The binder covers a surface of bacterial shikimate kinase that combines an exposed helical patch, a group of charged side chains and a proline- and leucine-bearing segment. It is a 72-residue minibinder with three helices.

Target sequence: MKNLVLFGFMGTGKTLISKKLSKLLPLSAVDMDALIEDKEKTSISSIFADKGEPYFRELERVMAQELSKKSGLLISTGGGVVLNPENIQNLSKTGVCVCLTASPETIYERVRRHSHRPLLNTEDPLATIKTMLSARQSRYDAVPYHVATDAKSPELICEEIIALYNKHAG

Starting binder: MTIDEAFEEALEEMKEILKKYFGDNYEDLFKVAKEFAKIVKKRMGFAKNPEEFREKLLRKMEAYLKYYLERQ

Co-folded model of the target and the binder:
Amino acid sequence: MKNLVLFGFMGTGKTLISKKLSKLLPLSAVDMDALIEDKEKTSISSIFADKGEPYFRELERVMAQELSKKSGLLISTGGGVVLNPENIQNLSKTGVCVCLTASPETIYERVRRHSHRPLLNTEDPLATIKTMLSARQSRYDAVPYHVATDAKSPELICEEIIALYNKHAG
Amino acid sequence: MTIDEAFEEALEEMKEILKKYFGDNYEDLFKVAKEFAKIVKKRMGFAKNPEEFREKLLRKMEAYLKYYLERQ
């Protein structure tokens, strides 16, 4: 009945985990960014070009509010959703909100192996990751539940999320 | 300065910003910024002040790249 809402910084595997969970739970998977594009009938890049970031962040806030009135969803949040505490508060009303976490070292390793390398080609790529994580840490801390992804298979991560969901959804 | 010159100056400034943060491998992000900038230029069509256009384009590119990096 309750929603399951996934937050997570780049390199935590949120997309892969969301896809796996959609096959394991009787929840309808939705992506907040895709829903915004569908409702606005245009791309997010076009929204930024035409209206700018404050307008897009308001669309995020409204979408989080609308989704909080629904049930039975597996919600993948856009990366900026966590930046507004109101979004976390609203989504938590009707959902189990879980933030996927990883150490800066783990994020660097995952991005290096699978990436196009644009984020990690500074003189000290680990310092860059640490700076980006540090800038968002208080926002991620505000998500009610956390699942560490370091040194875990996607299957184990999904098992932990499902256990968390079953414990708090009932 | 013309709108076209302001466009190229904004792209060059964004390139230097990206080099500063991402070193020699800034190129993938710069391609994203450049494609986005083309969308902005097309949609802002009749901008009357090249310096205002340059400033707005830079701010929009920075905001969009921040969003792009926020995605997984």
């Amino acid at each position: 009945m309750k929603n399951l809402v996934l937050f997570g910084f780049m390199g935590t595997g949120k997309t892969l985990i969301s896809k796996k969970l959609s096959k394991l739970l009787p929840l309808s998977a939705v992506d907040m960014d895709a829903l915004i594009e569908d409702k606005e009938k245009t791309s997010i890049s076009s929204i930024f070009a035409d209206k700018g970031e404050p307008y897009f962040r308001e669309l995020e806030r409204v979408m989080a509010q609308e989704l909080s009135k629904k049930s039975g969803l597996l919600i993948s949040t856009g990366g900026g959703v966590v930046l507004n505490p109101e979004n976390i508060q609203n989504l938590s009303k009707t959902g189990v909100c879980v933030c996927l976490t990883a150490s800066p070292e783990t994020i660097y390793e995952r991005v290096r192996r699978h990436s196009h390398r644009p984020l990690l080609n500074t003189e000290d790529p680990l310092a860059t990751i640490k700076t980006m994580l540090s800038a968002r840490q208080s926002r991620y801390d505000a998500v009610p539940y956390h699942v560490a992804t370091d040194a875990k298979s996607p299957e184990l991560i999904c098992e932990e999320i499902i256990a968390l969901y079953n414990k708090h959804a009932g | 300065m013309t709108i076209d010159e302001a466009f190229e100056e904004a792209l060059e400034e964004m390139k230097e910003i990206l080099k500063k943060y991402f070193g020699d491998n800034y190129e993938d992000l710069f391609k994203v910024a450049k494609e986005f900038a083309k969308i902005v230029k097309k949609r802002m069509g009749f901008a009357k002040n090249p310096e205002e256009f340059r400033e707005k384009l830079l701010r929009k590119m920075e905001a969009y790249l921040k969003y792009y990096l926020e995605r997984q």

Every structure and every effect on binding described here is a computational prediction, not a measurement. Each candidate is built from the reference, the best design so far, and compared with it.

The first candidate combines A63D, K66V and Y67L in the binder's third helix. Ala63 rests on the target's Phe48 and Glu53, and Lys66 pairs with that glutamate. Tyr67 hydrogen-bonds to the target's Asp33 and nestles against its Ile44, Phe48 and Phe56. This form is predicted to grip the target far less tightly, and no reliable bound arrangement emerges. Placing an acid beside Glu53 while removing its partner and an aromatic ring could all contribute.

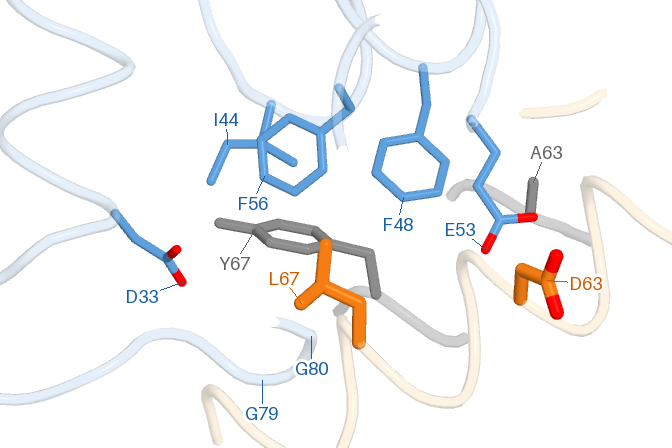
Y67L and A63D near the target's Asp33, Phe48 and Glu53, with old side chains gray, new ones orange and target residues blue. Here and below, any dashes link polar atoms that lie close in one sampled model; the discussion ignores those that don't recur across predictions.

Next come R43K, K60R and E70D. Arg43 bonds to the target's Ser46 and Asp50, Lys60 to the backbone of its Phe48 and Ala49, and Glu70 to its Arg57, Arg136 and Gly80. The computed binding verdict is favorable, and all three enter the reference. Lys43 still touches Ser46 and Asp50, Asp70 keeps the Arg136 salt bridge, and Arg60 hydrogen-bonds to the backbone of Ala49 and Asp50. Arginine's multiple donors may suit these carbonyls, though the credit cannot be divided.

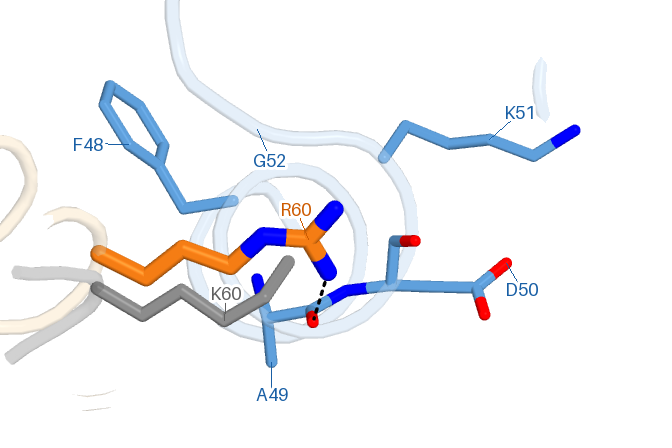
K60R beside target residues Phe48 to Gly52.

K56L replaces a third-helix lysine that makes no lasting contact with the target. If tested, it is expected to come out ahead of the reference, and it is carried forward. Leu56 also stays clear of the target, while the binder's Phe22 trades the target's Thr122 for Leu120. The contacts do not explain the gain; leucine may stabilize the binder itself.

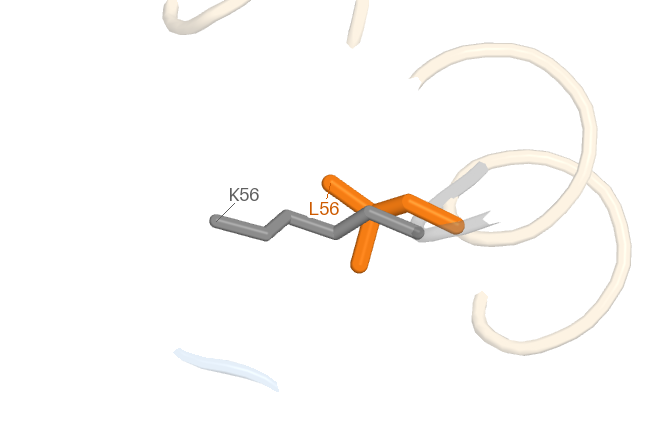
K56L, with no target residue near enough to draw.

Another candidate carries F36W, D70E and R71E. Phe36, in the second helix, lies against the target's Ser45, Phe48 and Ala49. Asp70 pairs with the target's Arg136, and Arg71 with its Asp31 and Asp33. The modelled grip is much weaker, and the binder's placement becomes uncertain. The starting design accommodates Glu70, so likelier causes are the bulky tryptophan and the charge reversal facing two aspartates.

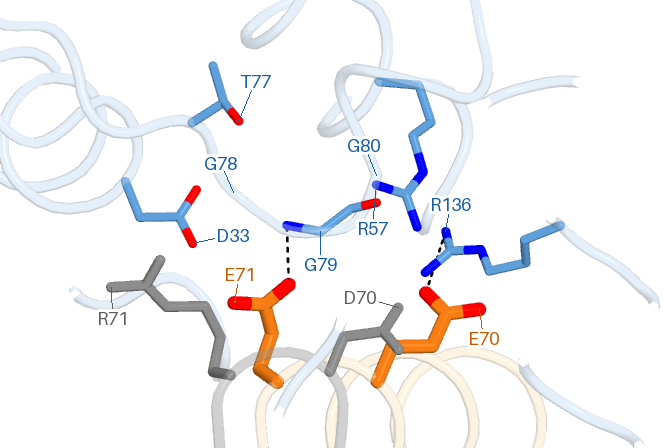
R71E and D70E near the target's Asp33, Arg57 and Arg136.

F36Y, R60Q and L69W alter Phe36 on that same patch, Arg60 at the target's Ala49 and Asp50 backbone, and Leu69 against its Pro118. The predicted verdict is strongly unfavorable, with no dependable docking. Glutamine lacks arginine's reach and charge, and either enlarged side chain might crowd the interface.

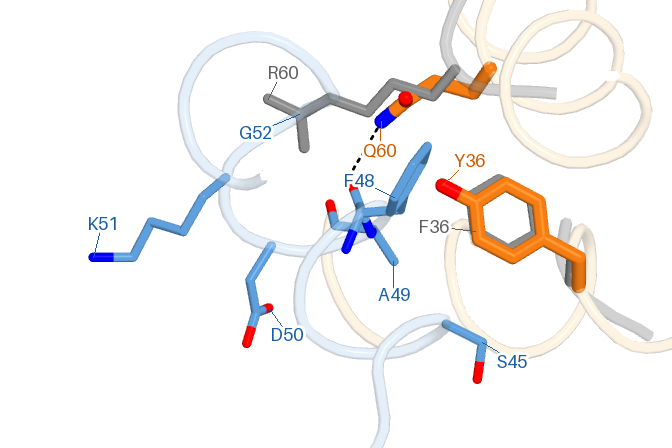
F36Y and R60Q beside the target's Ser45 and Phe48 to Gly52.

F22D, G23S and N25L cluster around the binder's first turn, where Phe22, Gly23 and Asn25 meet the target's Leu120, Asn121 and Leu119 respectively, the glycine only lightly. This candidate is expected to fall far behind the reference, and its position on the target is unresolved. Aspartate is a poor partner for leucine, and losing glycine may strain the turn.

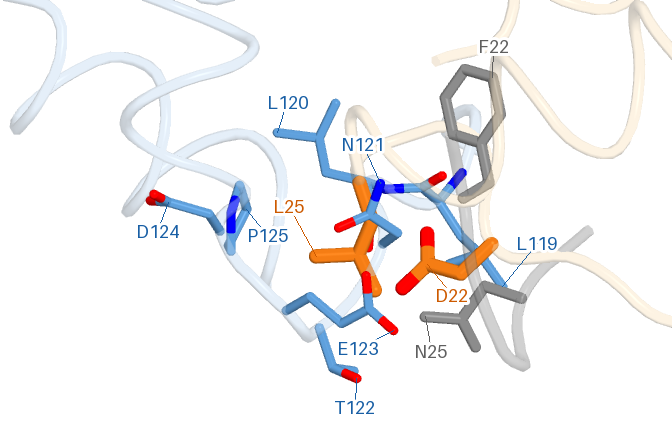
N25L and F22D, overlaid on the earlier design's pose, near target residues Leu119 to Pro125.

N25G, D28E and R60Y change the Asn25 contact with the target's Leu119, an Asp28 with no regular partner, and the backbone-binding Arg60. This form is predicted to hold the target far less tightly. Gly25 grazes the target's Asn121, and Glu28 its His116 and Pro118. Tyr60 lies over the target's Phe48, Ala49 and Gly52 without arginine's hydrogen bonds, a plausible source of the loss.

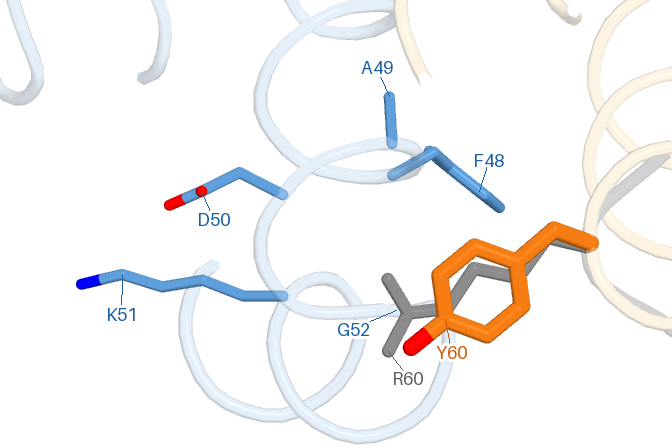
R60Y against target residues Phe48 to Gly52.

R60N alone replaces the arginine that bonds to the backbone of the target's Ala49 and Asp50. The computed verdict is again strongly unfavorable, and no credible complex forms. Here the loss belongs to one position. Carbonyls at a helix end carry partial negative charge and probably favor a long, positive donor, which would also fit the glutamine and tyrosine results.

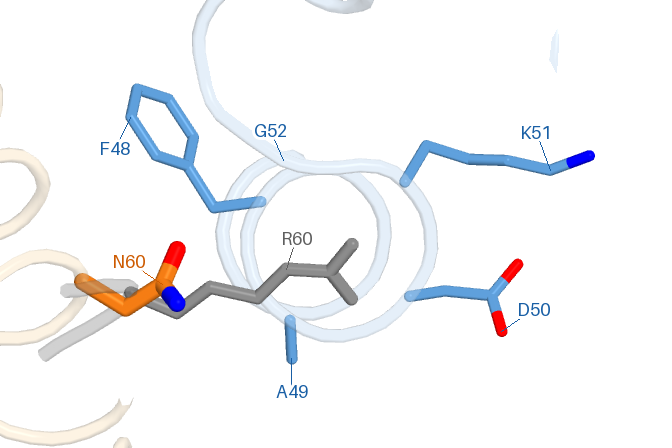
R60N facing target residues Phe48 to Gly52.

D70W replaces the acid paired with the target's Arg136. In a test, it is predicted to trail the reference. Trp70 reaches the target's Phe9, Met132 and Arg136, and the binder's Gln72 gains Met10, but the salt bridge disappears and Phe22 leaves the target's Leu120. Added nonpolar contact apparently fails to repay these losses.

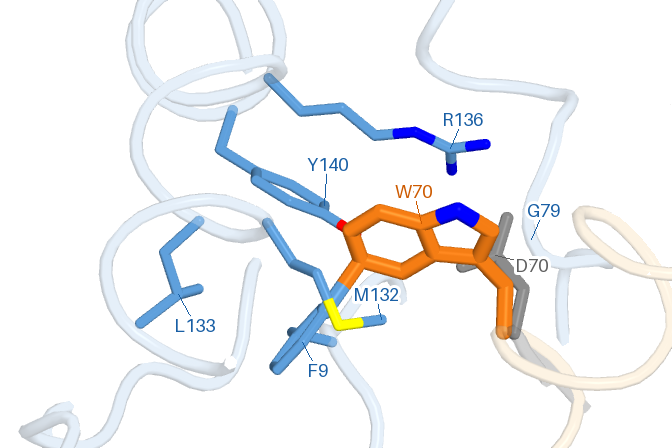
D70W among the target's Phe9, Met132 and Arg136.

D70L, R71Y and Q72M rewrite the binder's tail. Asp70 and Arg71 hold their salt bridges, while Gln72 touches the target's Pro118 and bonds through its backbone to Arg117. The predicted grip is far looser, with no well-defined binding mode. Removing both charges probably leaves the tail ill-matched to this polar site.

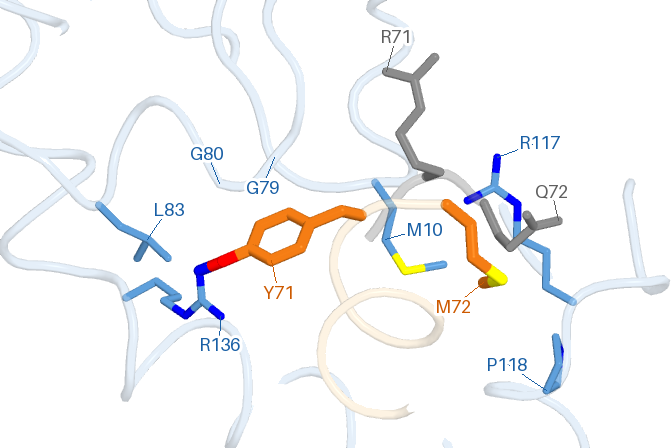
R71Y and Q72M near the target's Met10, Arg117 and Pro118.

N25G, I39E and M44H all fall in the second helix. Asn25 touches the target's Leu119, Ile39 rests on its Ala49, and Met44 brushes its Ala49 and Asp50. The modelled verdict is favorable, and this candidate becomes the reference. Glu39 hydrogen-bonds to the target's Ser46, His44 bonds to the backbone of Ala49 and Asp50, and Gly25 skims Asn121. Polar partners plausibly suit this exposed rim, although no substitution is isolated.

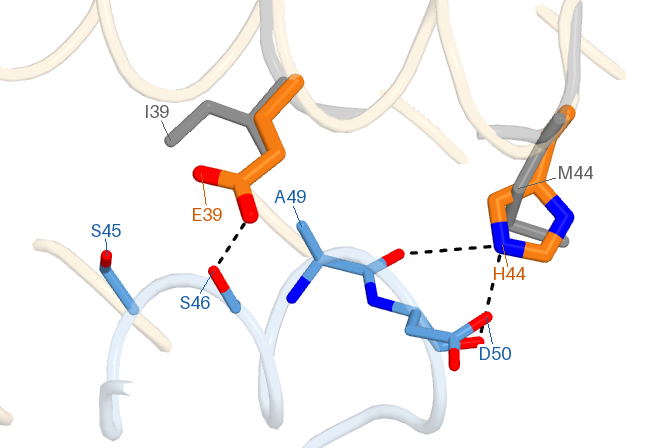
I39E and M44H beside the target's Ser45, Ser46, Ala49 and Asp50.

F22Y, Y67F and R71F follow. Phe22 now sits against the target's Pro118, Leu119 and Thr122, while Tyr67 and Arg71 both bond to its Asp33. The candidate is expected to finish well behind the reference. Tyr22 keeps only Thr122, Phe67 retains the nonpolar contacts, and Phe71 turns to the target's Met10. Leaving Asp33 without either partner is a likely cost.

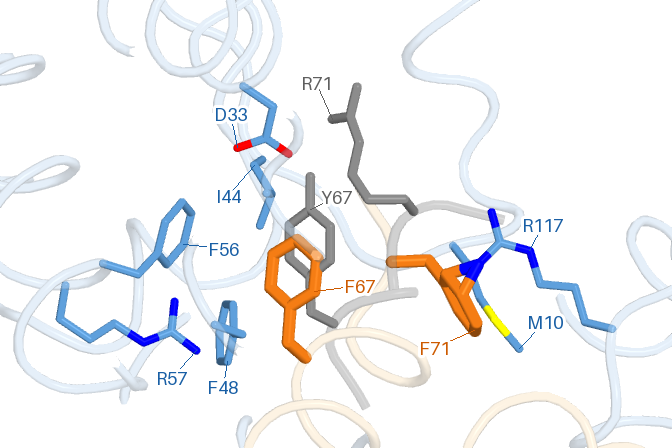
R71F and Y67F near the target's Met10, Asp33, Phe48 and Phe56.

F36Y, L69K and D70N affect Phe36 on the target's Phe48 and Ala49, Leu69 at the edge of its Met10, and Asp70 at its Gly79 and Arg136. This form is computed to grip much less tightly and finds no trustworthy placement. Neutralizing the acid while adding a lysine may disfavor the approach to Arg136.

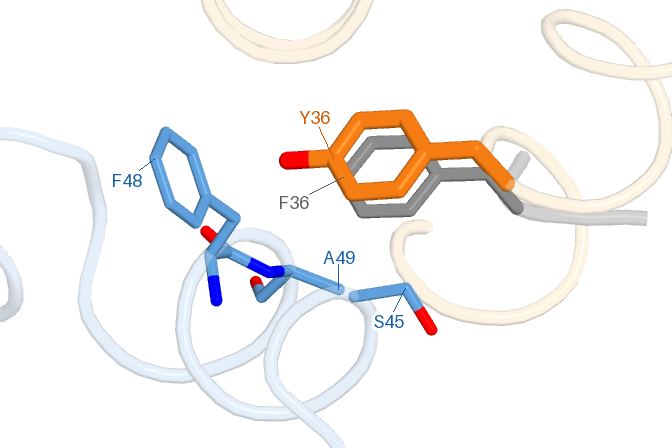
F36Y beside the target's Ser45, Phe48 and Ala49.

F22A, L29S and D70Y replace Phe22 and Leu29, both touching the target's Pro118, and the acid facing its Arg136. The predicted verdict is heavily unfavorable. Ser29 keeps its contact, but Ala22 only skirts target residues Asn121 to Glu123. Tyr70 reaches the target's Phe9, Met132 and Arg136, while the salt bridges of binder positions 70 and 71 vanish. Lost charge pairing and thinner packing probably both matter.

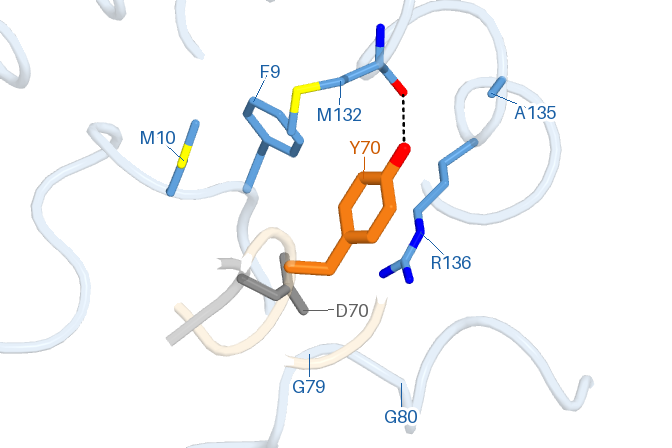
D70Y among the target's Phe9, Met132 and Arg136.

F22Y, K43N and H44G change Phe22 on the target's Pro118, Leu119 and Thr122, Lys43 against its Asp50, and His44 at its Ala49 and Asp50 backbone. If tested, this candidate is expected to come out behind the reference. Asn43 gains a hydrogen bond to Asp50, but Gly44 loses contact and Tyr22 again keeps only Thr122. The binder's Glu39 also ends up near Asp50, possibly adding repulsion.

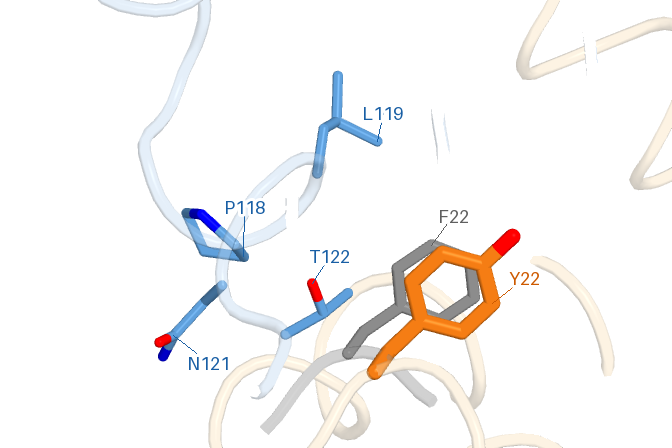
F22Y near the target's Pro118, Leu119, Asn121 and Thr122.

The best design overall carries N25G, I39E, R43K, M44H, K56L, K60R and E70D. It is predicted to bind far better than the start, with a confidently modelled interface.

Final binder: MTIDEAFEEALEEMKEILKKYFGDGYEDLFKVAKEFAKEVKKKHGFAKNPEEFRELLLRRMEAYLKYYLDRQ

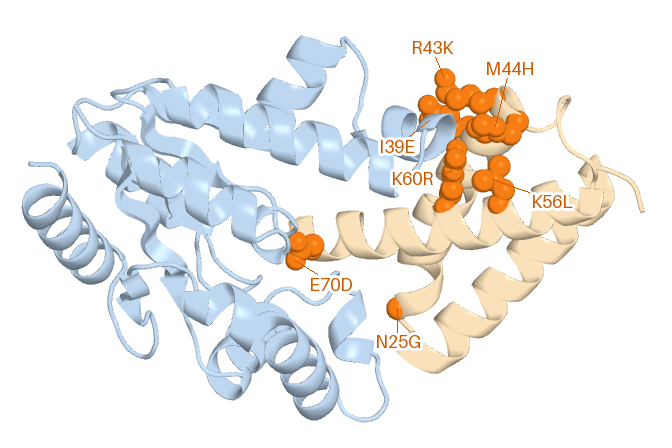
The final complex, with the target pale blue, the binder pale orange and side chains that differ from the start as orange spheres.

The predictions favor a long, positive donor at binder position 60, best represented by arginine, for the target backbone at Ala49 to Lys51. They also favor an acid at position 70 facing the target's Arg136. These two preferences rest on single substitutions, as does leucine at position 56, away from the interface.

Combined substitutions and modelled contacts suggest the rest. The binder's Tyr67 and Arg71 satisfy the target's Asp33, while its Phe36, Ala63, Tyr64 and Tyr67 surround the target's Phe48. Its Phe22 and Leu29 cover the segment around the target's Pro118, and polar side chains at binder positions 39, 43 and 44 suit the rim from Ser46 to Asp50. On this evidence, a design should avoid short or neutral residues at position 60, new acids facing the target's acids, enlargement of Phe36, and trading the tail's salt bridges for nonpolar bulk.